# Substitutions in a nanobody against a DUF2190 family protein

The target is a DUF2190 family protein from Pseudomonadaceae.

Target sequence: MSAQASKTREGEVLPIVSPGASRGKSALIQGTAFTSDVIQGEALYIFCQSLIHLAEGNTVSDTDAPIDARGGCYLNANRGRQVSVKLLAGEEPATVWIHEVR

Starting nanobody, numbered sequentially rather than by an antibody scheme: QVQLQESGGGLVQAGGSLRLSCAAAGRLSSNALIGWFRQAPGKEREFVGTMALRDGKTYYADSVKGRFIISRDNAKNTVYLQMNSLKPEDTAVYYCAAIGIDRRRGELYIYWGQGTQVTVSS

Folding the sequences together gives this model.
């Protein structure tokens, strides 16, 4: 029972590990930035249905690299740091999901 | 590896138009963006606009919205920046960049072109 209960649809992405700790979830709107929780691992999974600017640290601006995470993406991350995101100008509001990969 | 070559810069009078080209050689991931940036003397590099290669959707900085248009040709190896209603404050070195995430390693990459000078005289 417990072995069967640990097998969820979320686990289909990572067959032998936990689904990865959330480091942030935010409903982004134009003009707002979101900063993740402090990273405790070495890689993140990021998904957002709109394009976002992304920067390491607790600030992000329109000069930071835009990324296309609409299919989800994996990024190397530095333990003890954070990442910040905001929508590209003109993007529709969208939720961003930031998880560790373990 | 991706190599980028800008062309089309030059001197133009205020109110005029200029079209920059960004030719890409090499393999780009499906989630790559081709971005345009500019840097005026003594200032930080500033985002101008970008095109997502997945679906051709475009985005522009507020300072150029309505005046600049990003497009790409049928060959999909060249992205253009059409600059209309140019102003002296548009004077800068313009760079294209390929921005993406390496599918194998999950690493953000940015490949820069060498830049092309745009000078707008009054």
């Amino acid at each position: 029972m417990s072995a069967q209960a640990s097998k969820t649809r979320e686990g289909e992405v990572l067959p032998i590990v936990s689904p990865g700790a959330s480091r942030g979830k935010s409903a982004l709107i134009q003009g707002t930035a979101f900063t993740s929780d402090v990273i405790q691992g070495e890689a993140l999974y990021i998904f957002c249905q709109s394009l976002i600017h992304l920067a390491e640290g607790n600030t992000v601006s329109d000069t930071d690299a835009p990324i296309d995470a609409r299919g989800g993406c994996y990024l190397n991350a530095n333990r003890g740091r954070q990442v910040s995101v905001k929508l590209l100008a003109g993007e529709e509001p969208a939720t961003v999901w930031i998880h560790e990969v373990r | 590896q991706v190599q980028l070559q800008e062309s089309g810069g030059g001197l133009v009078q205020a109110g005029g138009s200029l079209r920059l080209s960004c030719a890409a050689a090499g393999r780009l991931s499906s989630n790559a963006l081709i971005g345009w940036f500019r840097q005026a003397p003594g200032k930080e590099r500033e985002f101008v606009g970008t095109m997502a290669l997945r679906d051709g959707k475009t985005y522009y900085a507020d300072s150029v919205k309505g005046r600049f248009i990003i497009s790409r040709d049928n060959a999909k190896n060249t992205v253009y920046l059409q600059m209309n209603s140019l102003k002296p404050e548009d004077t800068a070195v313009y760079y294209c960049a390929a921005i993406g995430i390496d599918r194998r390693r999950g690493e953000l990459y940015i490949y820069w072109g060498q830049g092309t000078q745009v000078t707008v005289s009054s």

All structures and effects on binding described here are computed predictions, not measurements.

## Design 1: phenylalanine in place of Ile101

Phenylalanine in place of the nanobody's Ile101, in CDR3, gives a poorer predicted binder than the starting sequence, which remains the reference. Isoleucine rests against the target's Cys73 and Leu75, whereas the variant cannot be placed reliably on the target. Both side chains are hydrophobic, so the ring's size or shape may be the problem.

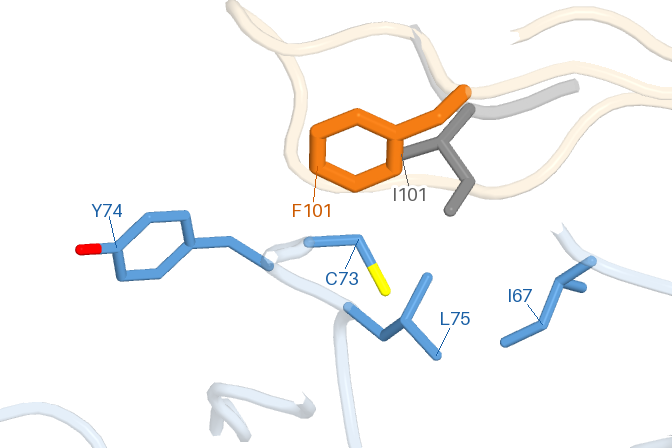
Phenylalanine (orange) in place of Ile101 (gray), with target residues Ile67, Cys73, Tyr74 and Leu75 (blue). Throughout, dashed lines are the polar contacts of just the one model drawn; the discussion ignores those that don't recur across predictions.

## Design 2: asparagine in place of Asp55, alanine in place of Tyr59

Together, these CDR2 substitutions are predicted to be damaging. In the reference, Asp55 forms a salt bridge with the target's Arg70, and Tyr59 covers its Leu51, Leu88 and Glu91. Asparagine removes the charge and alanine removes the ring. No dependable binding arrangement emerges, and either loss could be responsible.

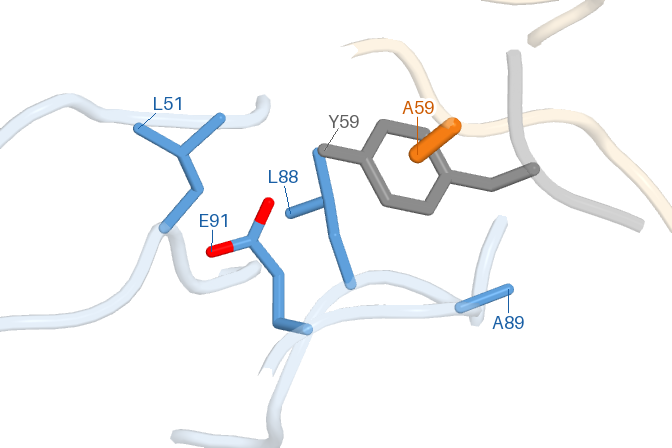
Alanine in place of Tyr59, near the target's Leu51, Leu88 and Glu91.

## Design 3: leucine in place of Ile34, proline in place of Ala52

With these substitutions in CDR1 and CDR2, the nanobody is a better predicted binder, and both are carried into the new reference. Position 34 has no consistent target contact before or after. Ala52 grazes the target's Leu51, Asp68 and Arg70, and proline only brushes Leu51 and Arg70.

The nanobody shifts on the target, however. Its Glu46, Phe47 and Leu108 now meet the target's Thr63, Pro66 and Ile67, respectively, while its Gly106 loses a backbone hydrogen bond to the target's Asn76. Proline might stiffen CDR2, or leucine might adjust the nanobody's core, but their effects cannot be separated.

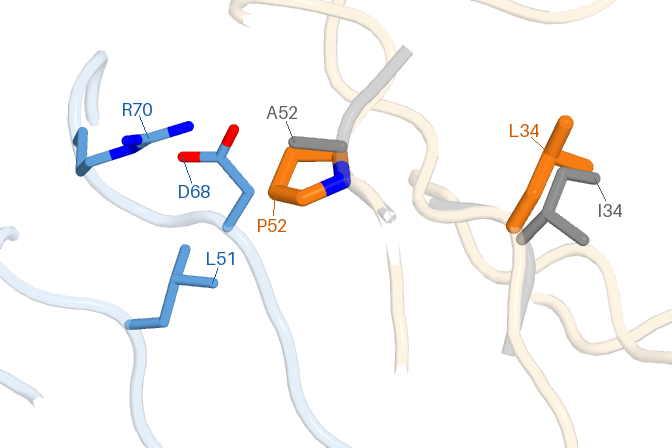
Proline in place of Ala52 and leucine in place of Ile34, with the old binder overlaid on the new pose near the target's Leu51, Asp68 and Arg70.

## Design 4: tryptophan in place of Gly106

Tryptophan in place of Gly106, in CDR3, is predicted to be advantageous and joins the reference. Glycine only skims the target's Tyr74 and Leu75. The indole ring lies against both and reaches Ala43 and Val101 of the target, and the backbone hydrogen bond with Asn76 returns. Covering this hydrophobic patch probably explains the gain.

Elsewhere, the nanobody's Leu33 and Pro52 settle against the target's Leu51, and its Ile101 against Ile67. The contacts that Glu46, Phe47 and Leu108 gained in design 3 disappear.

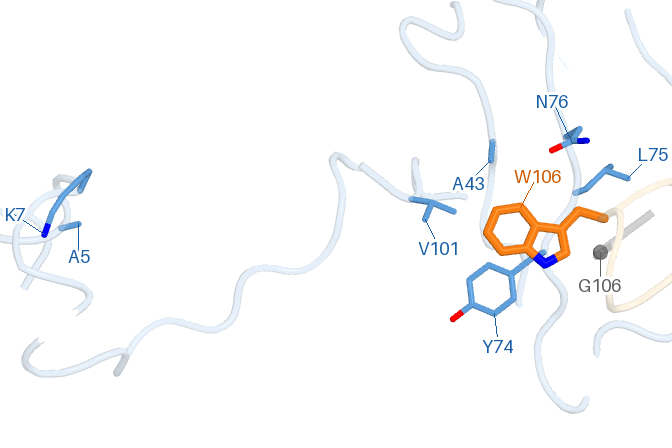
Tryptophan in place of Gly106, among the target's Ala43, Tyr74, Leu75, Asn76 and Val101.

## Design 5: threonine in place of Ile101

The design with threonine in place of Ile101 is a poorer predicted binder than the reference. Isoleucine now touches the target's Ile67 and Cys73, while the smaller, more polar threonine touches Cys73 and Leu75. The nanobody's Leu108 also loses the target's Ala65. Considered alongside the phenylalanine result, this suggests a site suited to a medium-sized aliphatic side chain.

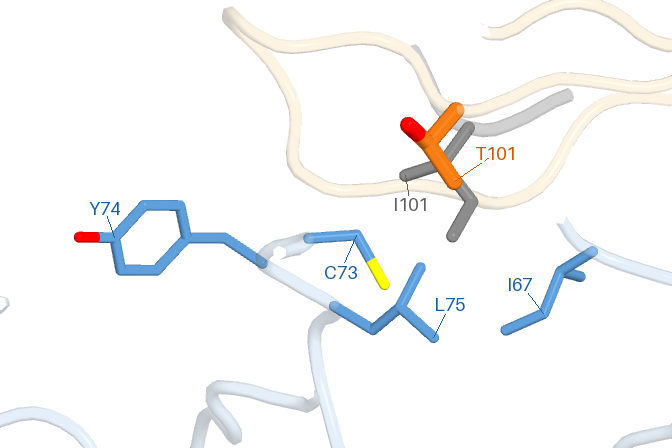
Threonine in place of Ile101, beside the target's Ile67, Cys73 and Leu75.

## Design 6: phenylalanine in place of Tyr59

Phenylalanine in place of Tyr59 is predicted to be tolerated, leaving the reference unchanged. The ring still covers the target's Leu51, Leu88 and Glu91, but without the hydroxyl it cannot hydrogen bond to Glu91. The nanobody's Leu33 also slips off the target's Leu51. Neither contact appears essential.

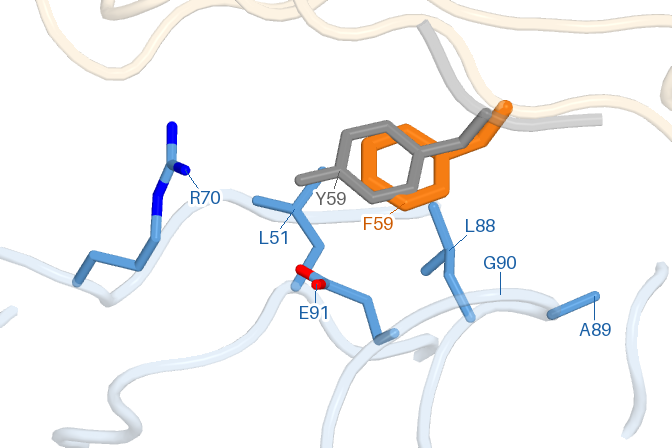
Phenylalanine in place of Tyr59, with the target's Leu51, Leu88 and Glu91.

## Design 7: tyrosine in place of Asn31

Tyrosine in place of Asn31, in CDR1, makes little difference to predicted binding and is not kept. Asparagine now only grazes the target's Asp68, and tyrosine adds glancing contacts with its Glu12 and Leu14. The nanobody's Leu33 again loses the target's Leu51. A large ring seems to offer little when it touches the surface so lightly.

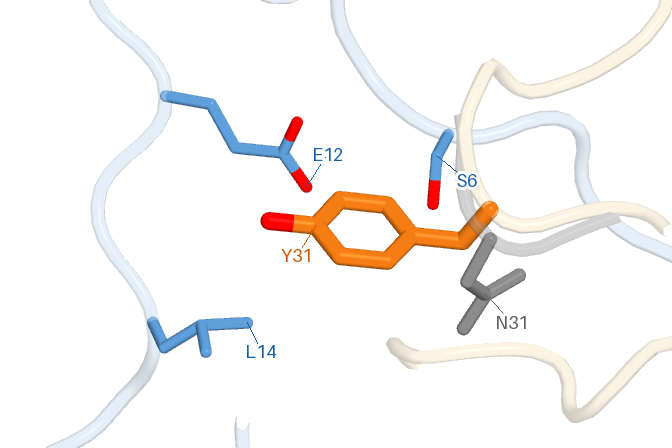
Tyrosine in place of Asn31, with the old binder overlaid on the new pose near the target's Ser6, Glu12 and Leu14.

## Design 8: tyrosine in place of Pro52, phenylalanine in place of Tyr59

This combination is a much poorer predicted binder. In the reference, both positions touch the target's Leu51, with Tyr59 extending to Leu88 and Glu91, but the variant's placement is uncertain. Since Phe59 alone is tolerated, Tyr52 is the likely cause. It may be too bulky for a spot that accommodates alanine or proline.

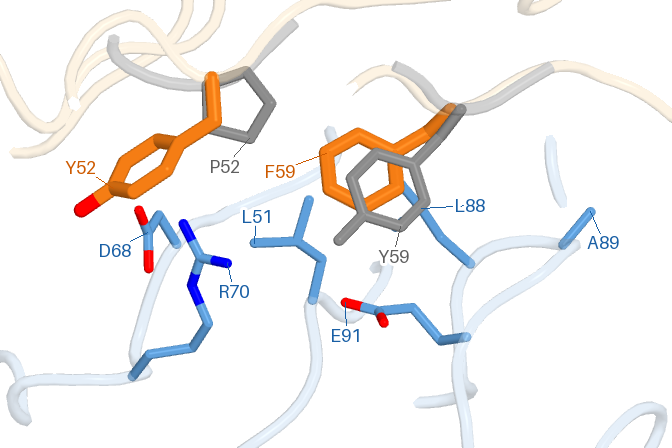
Tyrosine in place of Pro52 and phenylalanine in place of Tyr59, overlaid on the earlier pose near the target's Leu51, Asp68, Arg70, Leu88 and Glu91.

## Design 9: proline in place of Leu33, arginine in place of Tyr59

These substitutions are predicted to be severely damaging as a pair. Leu33, in CDR1, normally nestles among the target's Leu51, Pro66, Ile67 and Asp68, while Tyr59 covers the patch around Leu88 and hydrogen bonds to Glu91. With both replaced, no convincing complex is predicted. This design alone cannot show which substitution matters.

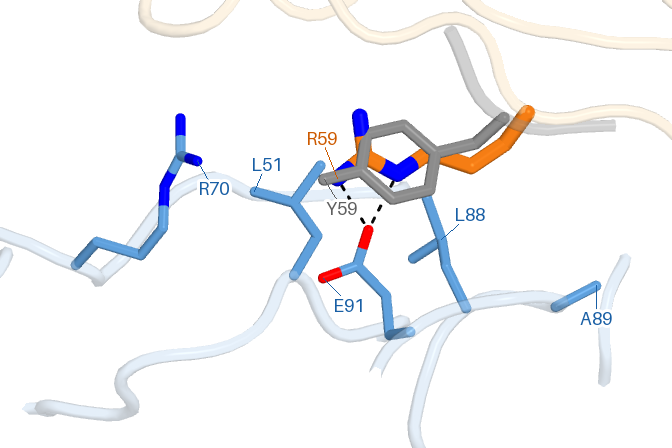
Arginine in place of Tyr59, near the target's Leu51, Arg70, Leu88 and Glu91.

## Design 10: proline in place of Leu33

Proline in place of Leu33, on its own, also gives a much poorer predicted binder. Again the nanobody finds no reliable position, so this substitution is enough to account for design 9. Proline probably cannot match leucine's reach across the target's Leu51, Pro66, Ile67 and Asp68, and its constrained backbone may distort CDR1.

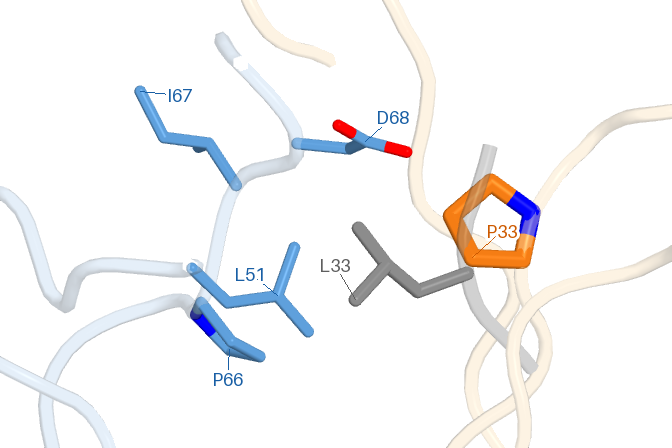
Proline in place of Leu33, overlaid on the earlier pose beside the target's Leu51, Pro66, Ile67 and Asp68.

## Design 11: tryptophan in place of Asp55, serine in place of Trp106

The prediction for this pair is strongly damaging. Trp55 trades the salt bridge with the target's Arg70 for packing and a backbone hydrogen bond to that residue. Ser106 keeps the target's Tyr74 and Leu75 and the backbone bond with Asn76, but loses Ala43 and Val101.

In CDR2, Lys57 gains a hydrogen bond to the backbone of the target's Gly90, Pro52 leaves Leu51, and Arg54 is no longer close to the like-charged Arg70. The reduced hydrophobic coverage at 106 is a plausible cause, though it is not isolated here.

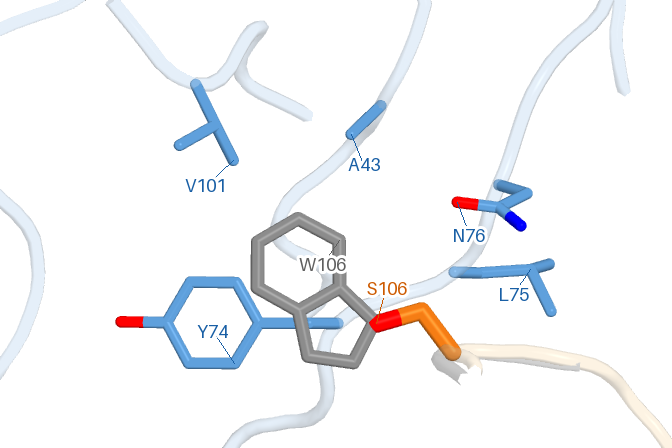
Serine in place of Trp106, with the target's Ala43, Tyr74, Leu75, Asn76 and Val101.

## Design 12: leucine in place of Trp106

Leucine in place of Trp106 makes a poorer predicted binder. It touches the target's Tyr74, Leu75 and Asn76 and preserves the backbone hydrogen bond, but falls short of Ala43 and Val101. The nanobody's Ile101 also loses the target's Ile67. Hydrophobicity alone seems insufficient, as glycine, serine and leucine all lack the indole's span.

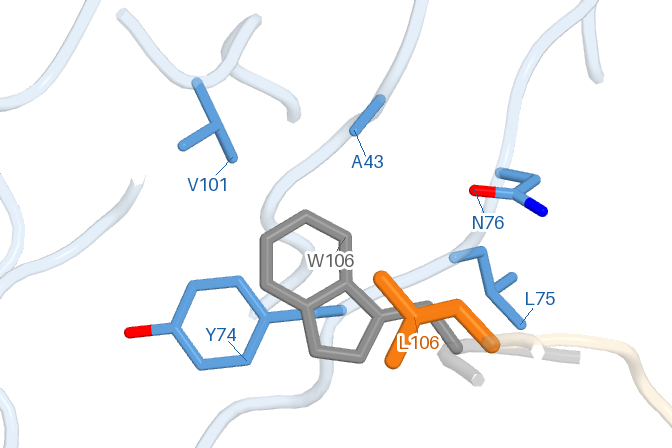
Leucine in place of Trp106, beside the target's Ala43, Tyr74, Leu75, Asn76 and Val101.

## Design 13: tyrosine in place of Asp55, lysine in place of Arg105

Combined, these substitutions are predicted to be damaging. Tyr55 gives up the salt bridge but lies against the target's Arg70 and makes a backbone hydrogen bond to it. In CDR3, Lys105 retains arginine's charge and its backbone hydrogen bond to the target's Asn76. The contacts do not settle which substitution causes the decline.

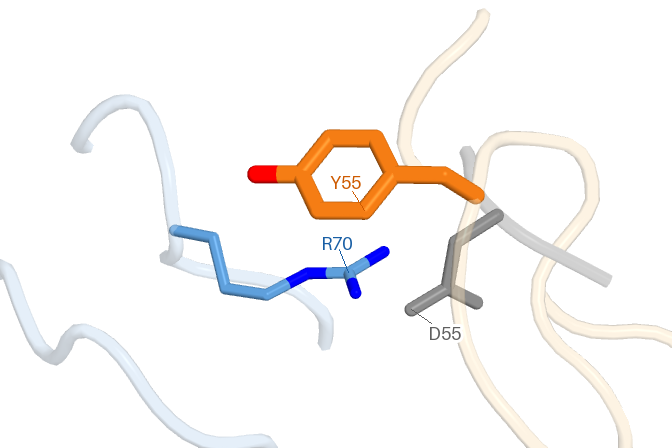
Tyrosine in place of Asp55, with the old binder overlaid on the new pose at the target's Arg70.

## Design 14: asparagine in place of Leu108

With asparagine in place of Leu108, in CDR3, the design is a poorer predicted binder. Leucine rests on the target's Ala65, whereas asparagine contacts its Leu75, and the nanobody's Ile101 loses the target's Ile67. A polar amide is probably a poor match for these nonpolar surroundings.

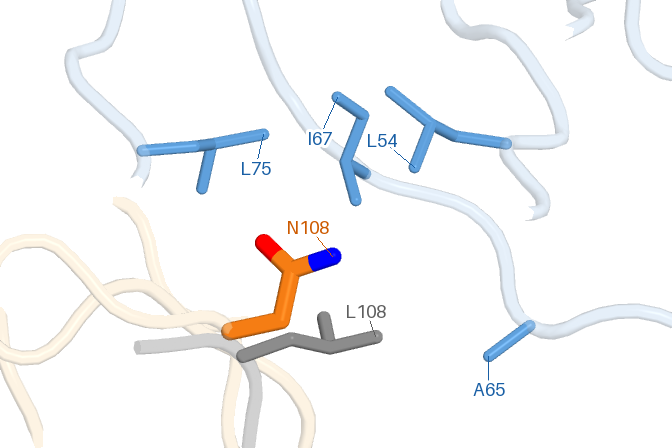
Asparagine in place of Leu108, among the target's Leu54, Ala65, Ile67 and Leu75.

## Design 15: tryptophan in place of Asp55

Taken alone, tryptophan in place of Asp55 is predicted to be tolerated, and the reference keeps its aspartate. Packing and a backbone hydrogen bond to the target's Arg70 replace the salt bridge, and the nanobody's Lys57 bonds to the backbone of the target's Gly90. These contacts may offset the lost charge pair.

The result points to Ser106 as the main problem in design 11. It also shows that losing the salt bridge need not explain design 13.

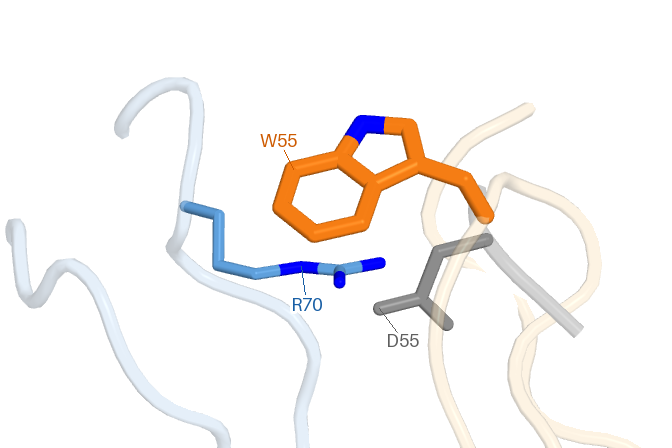
Tryptophan in place of Asp55, with the old binder overlaid on the new pose beside the target's Arg70.

## Design 16: arginine in place of Tyr59

Arginine in place of Tyr59, this time with Leu33 intact, gives a better predicted binder and is carried forward. Arginine still lies against the target's Leu51 and Glu91, and turns the hydrogen bond to Glu91 into a salt bridge. That pairing seems to outweigh having the target's positive Arg70 nearby.

Position 59 loses the target's Leu88, but the framework's Phe47 picks it up, and the framework's Glu44 meets the target's Thr63. The nanobody's Pro52 and Leu108 lose Leu51 and Ala65, respectively. In design 9, proline evidently masked a useful substitution.

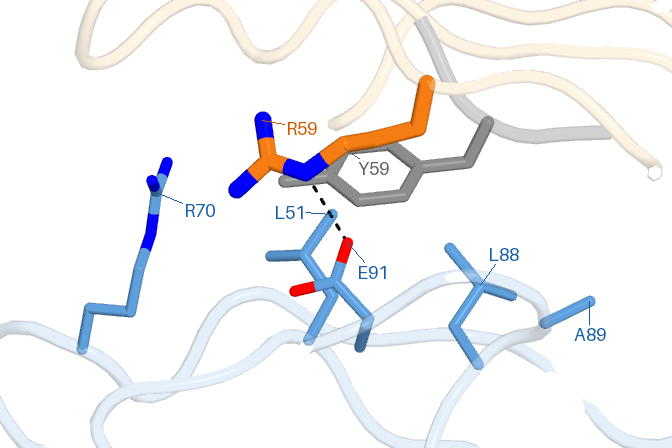
Arginine in place of Tyr59, with the target's Leu51, Arg70, Leu88 and Glu91.

## Design 17: tryptophan in place of Gly100, leucine in place of Tyr109

This CDR3 pair is predicted to be advantageous, and both substitutions enter the reference. Neither position touches the target consistently, before or after, so direct contacts do not explain the gain. A change in the loop's shape or flexibility is possible, but neither substitution can be credited individually.

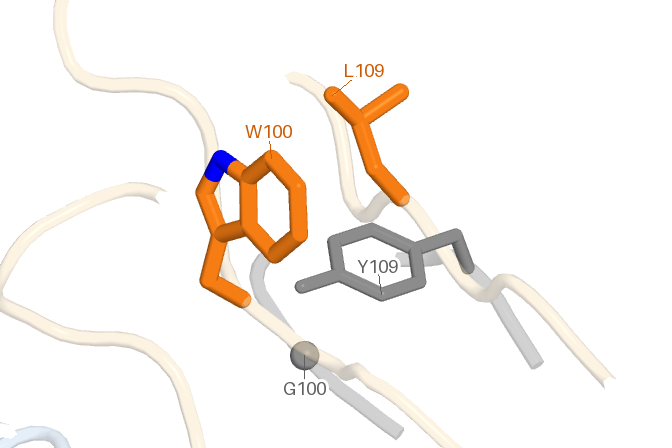
Tryptophan in place of Gly100 and leucine in place of Tyr109, with no target residue close enough to be drawn.

## The resulting nanobody

Design 17 is the best overall and a far better predicted binder than the starting nanobody, with a confidently modelled interface. It carries Leu34, Pro52, Arg59, Trp100, Trp106 and Leu109.

Final sequence: QVQLQESGGGLVQAGGSLRLSCAAAGRLSSNALLGWFRQAPGKEREFVGTMPLRDGKTRYADSVKGRFIISRDNAKNTVYLQMNSLKPEDTAVYYCAAIWIDRRRWELLIYWGQGTQVTVSS

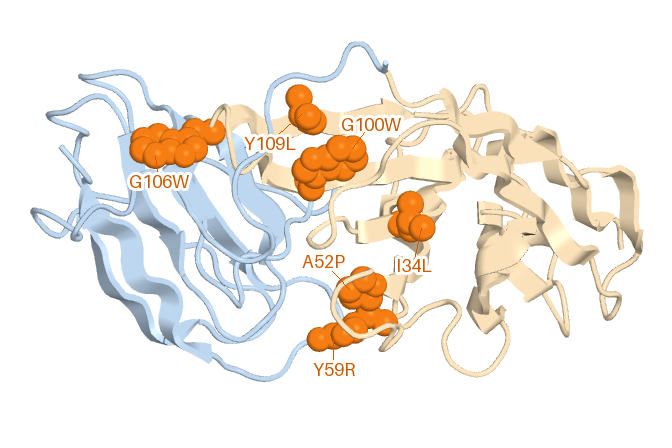
The whole final complex, with the target in pale blue, the nanobody in pale orange and side chains that differ from the start as orange spheres.

## What this target wants from a binder

The predictions favor broad hydrophobic coverage by CDR3. The nanobody's Trp106 spans the target's Pro15, Ala43, Tyr74, Leu75 and Val101, with backbone hydrogen bonds from positions 105 and 106 to the target's Asn76. Isoleucine at 101 suits the target's Ile67, Cys73 and Leu75. Leucine is preferred to asparagine at 108, although in the final model it is the nanobody's Ile110 that covers the target's Ala65.

In CDR1, the predictions favor keeping Leu33 against the target's Leu51 and its Pro66 to Asp68 stretch, with the nanobody's Phe37 and Ile99 also meeting Pro66. The framework adds Glu44 against the target's Thr63 and Phe47 against its Leu88.

In CDR2, arginine is favored at 59, where it pairs with the target's Glu91 and, in the final model, touches both Leu51 and Leu88. Either aspartate or tryptophan at 55 can engage the target's Arg70. Proline at 52 with leucine at 34, and tryptophan at 100 with leucine at 109, are supported only as pairs.

The predictions argue against proline at 33, smaller side chains at 106, phenylalanine or threonine at 101, asparagine at 108 and, probably, a bulky ring at 52.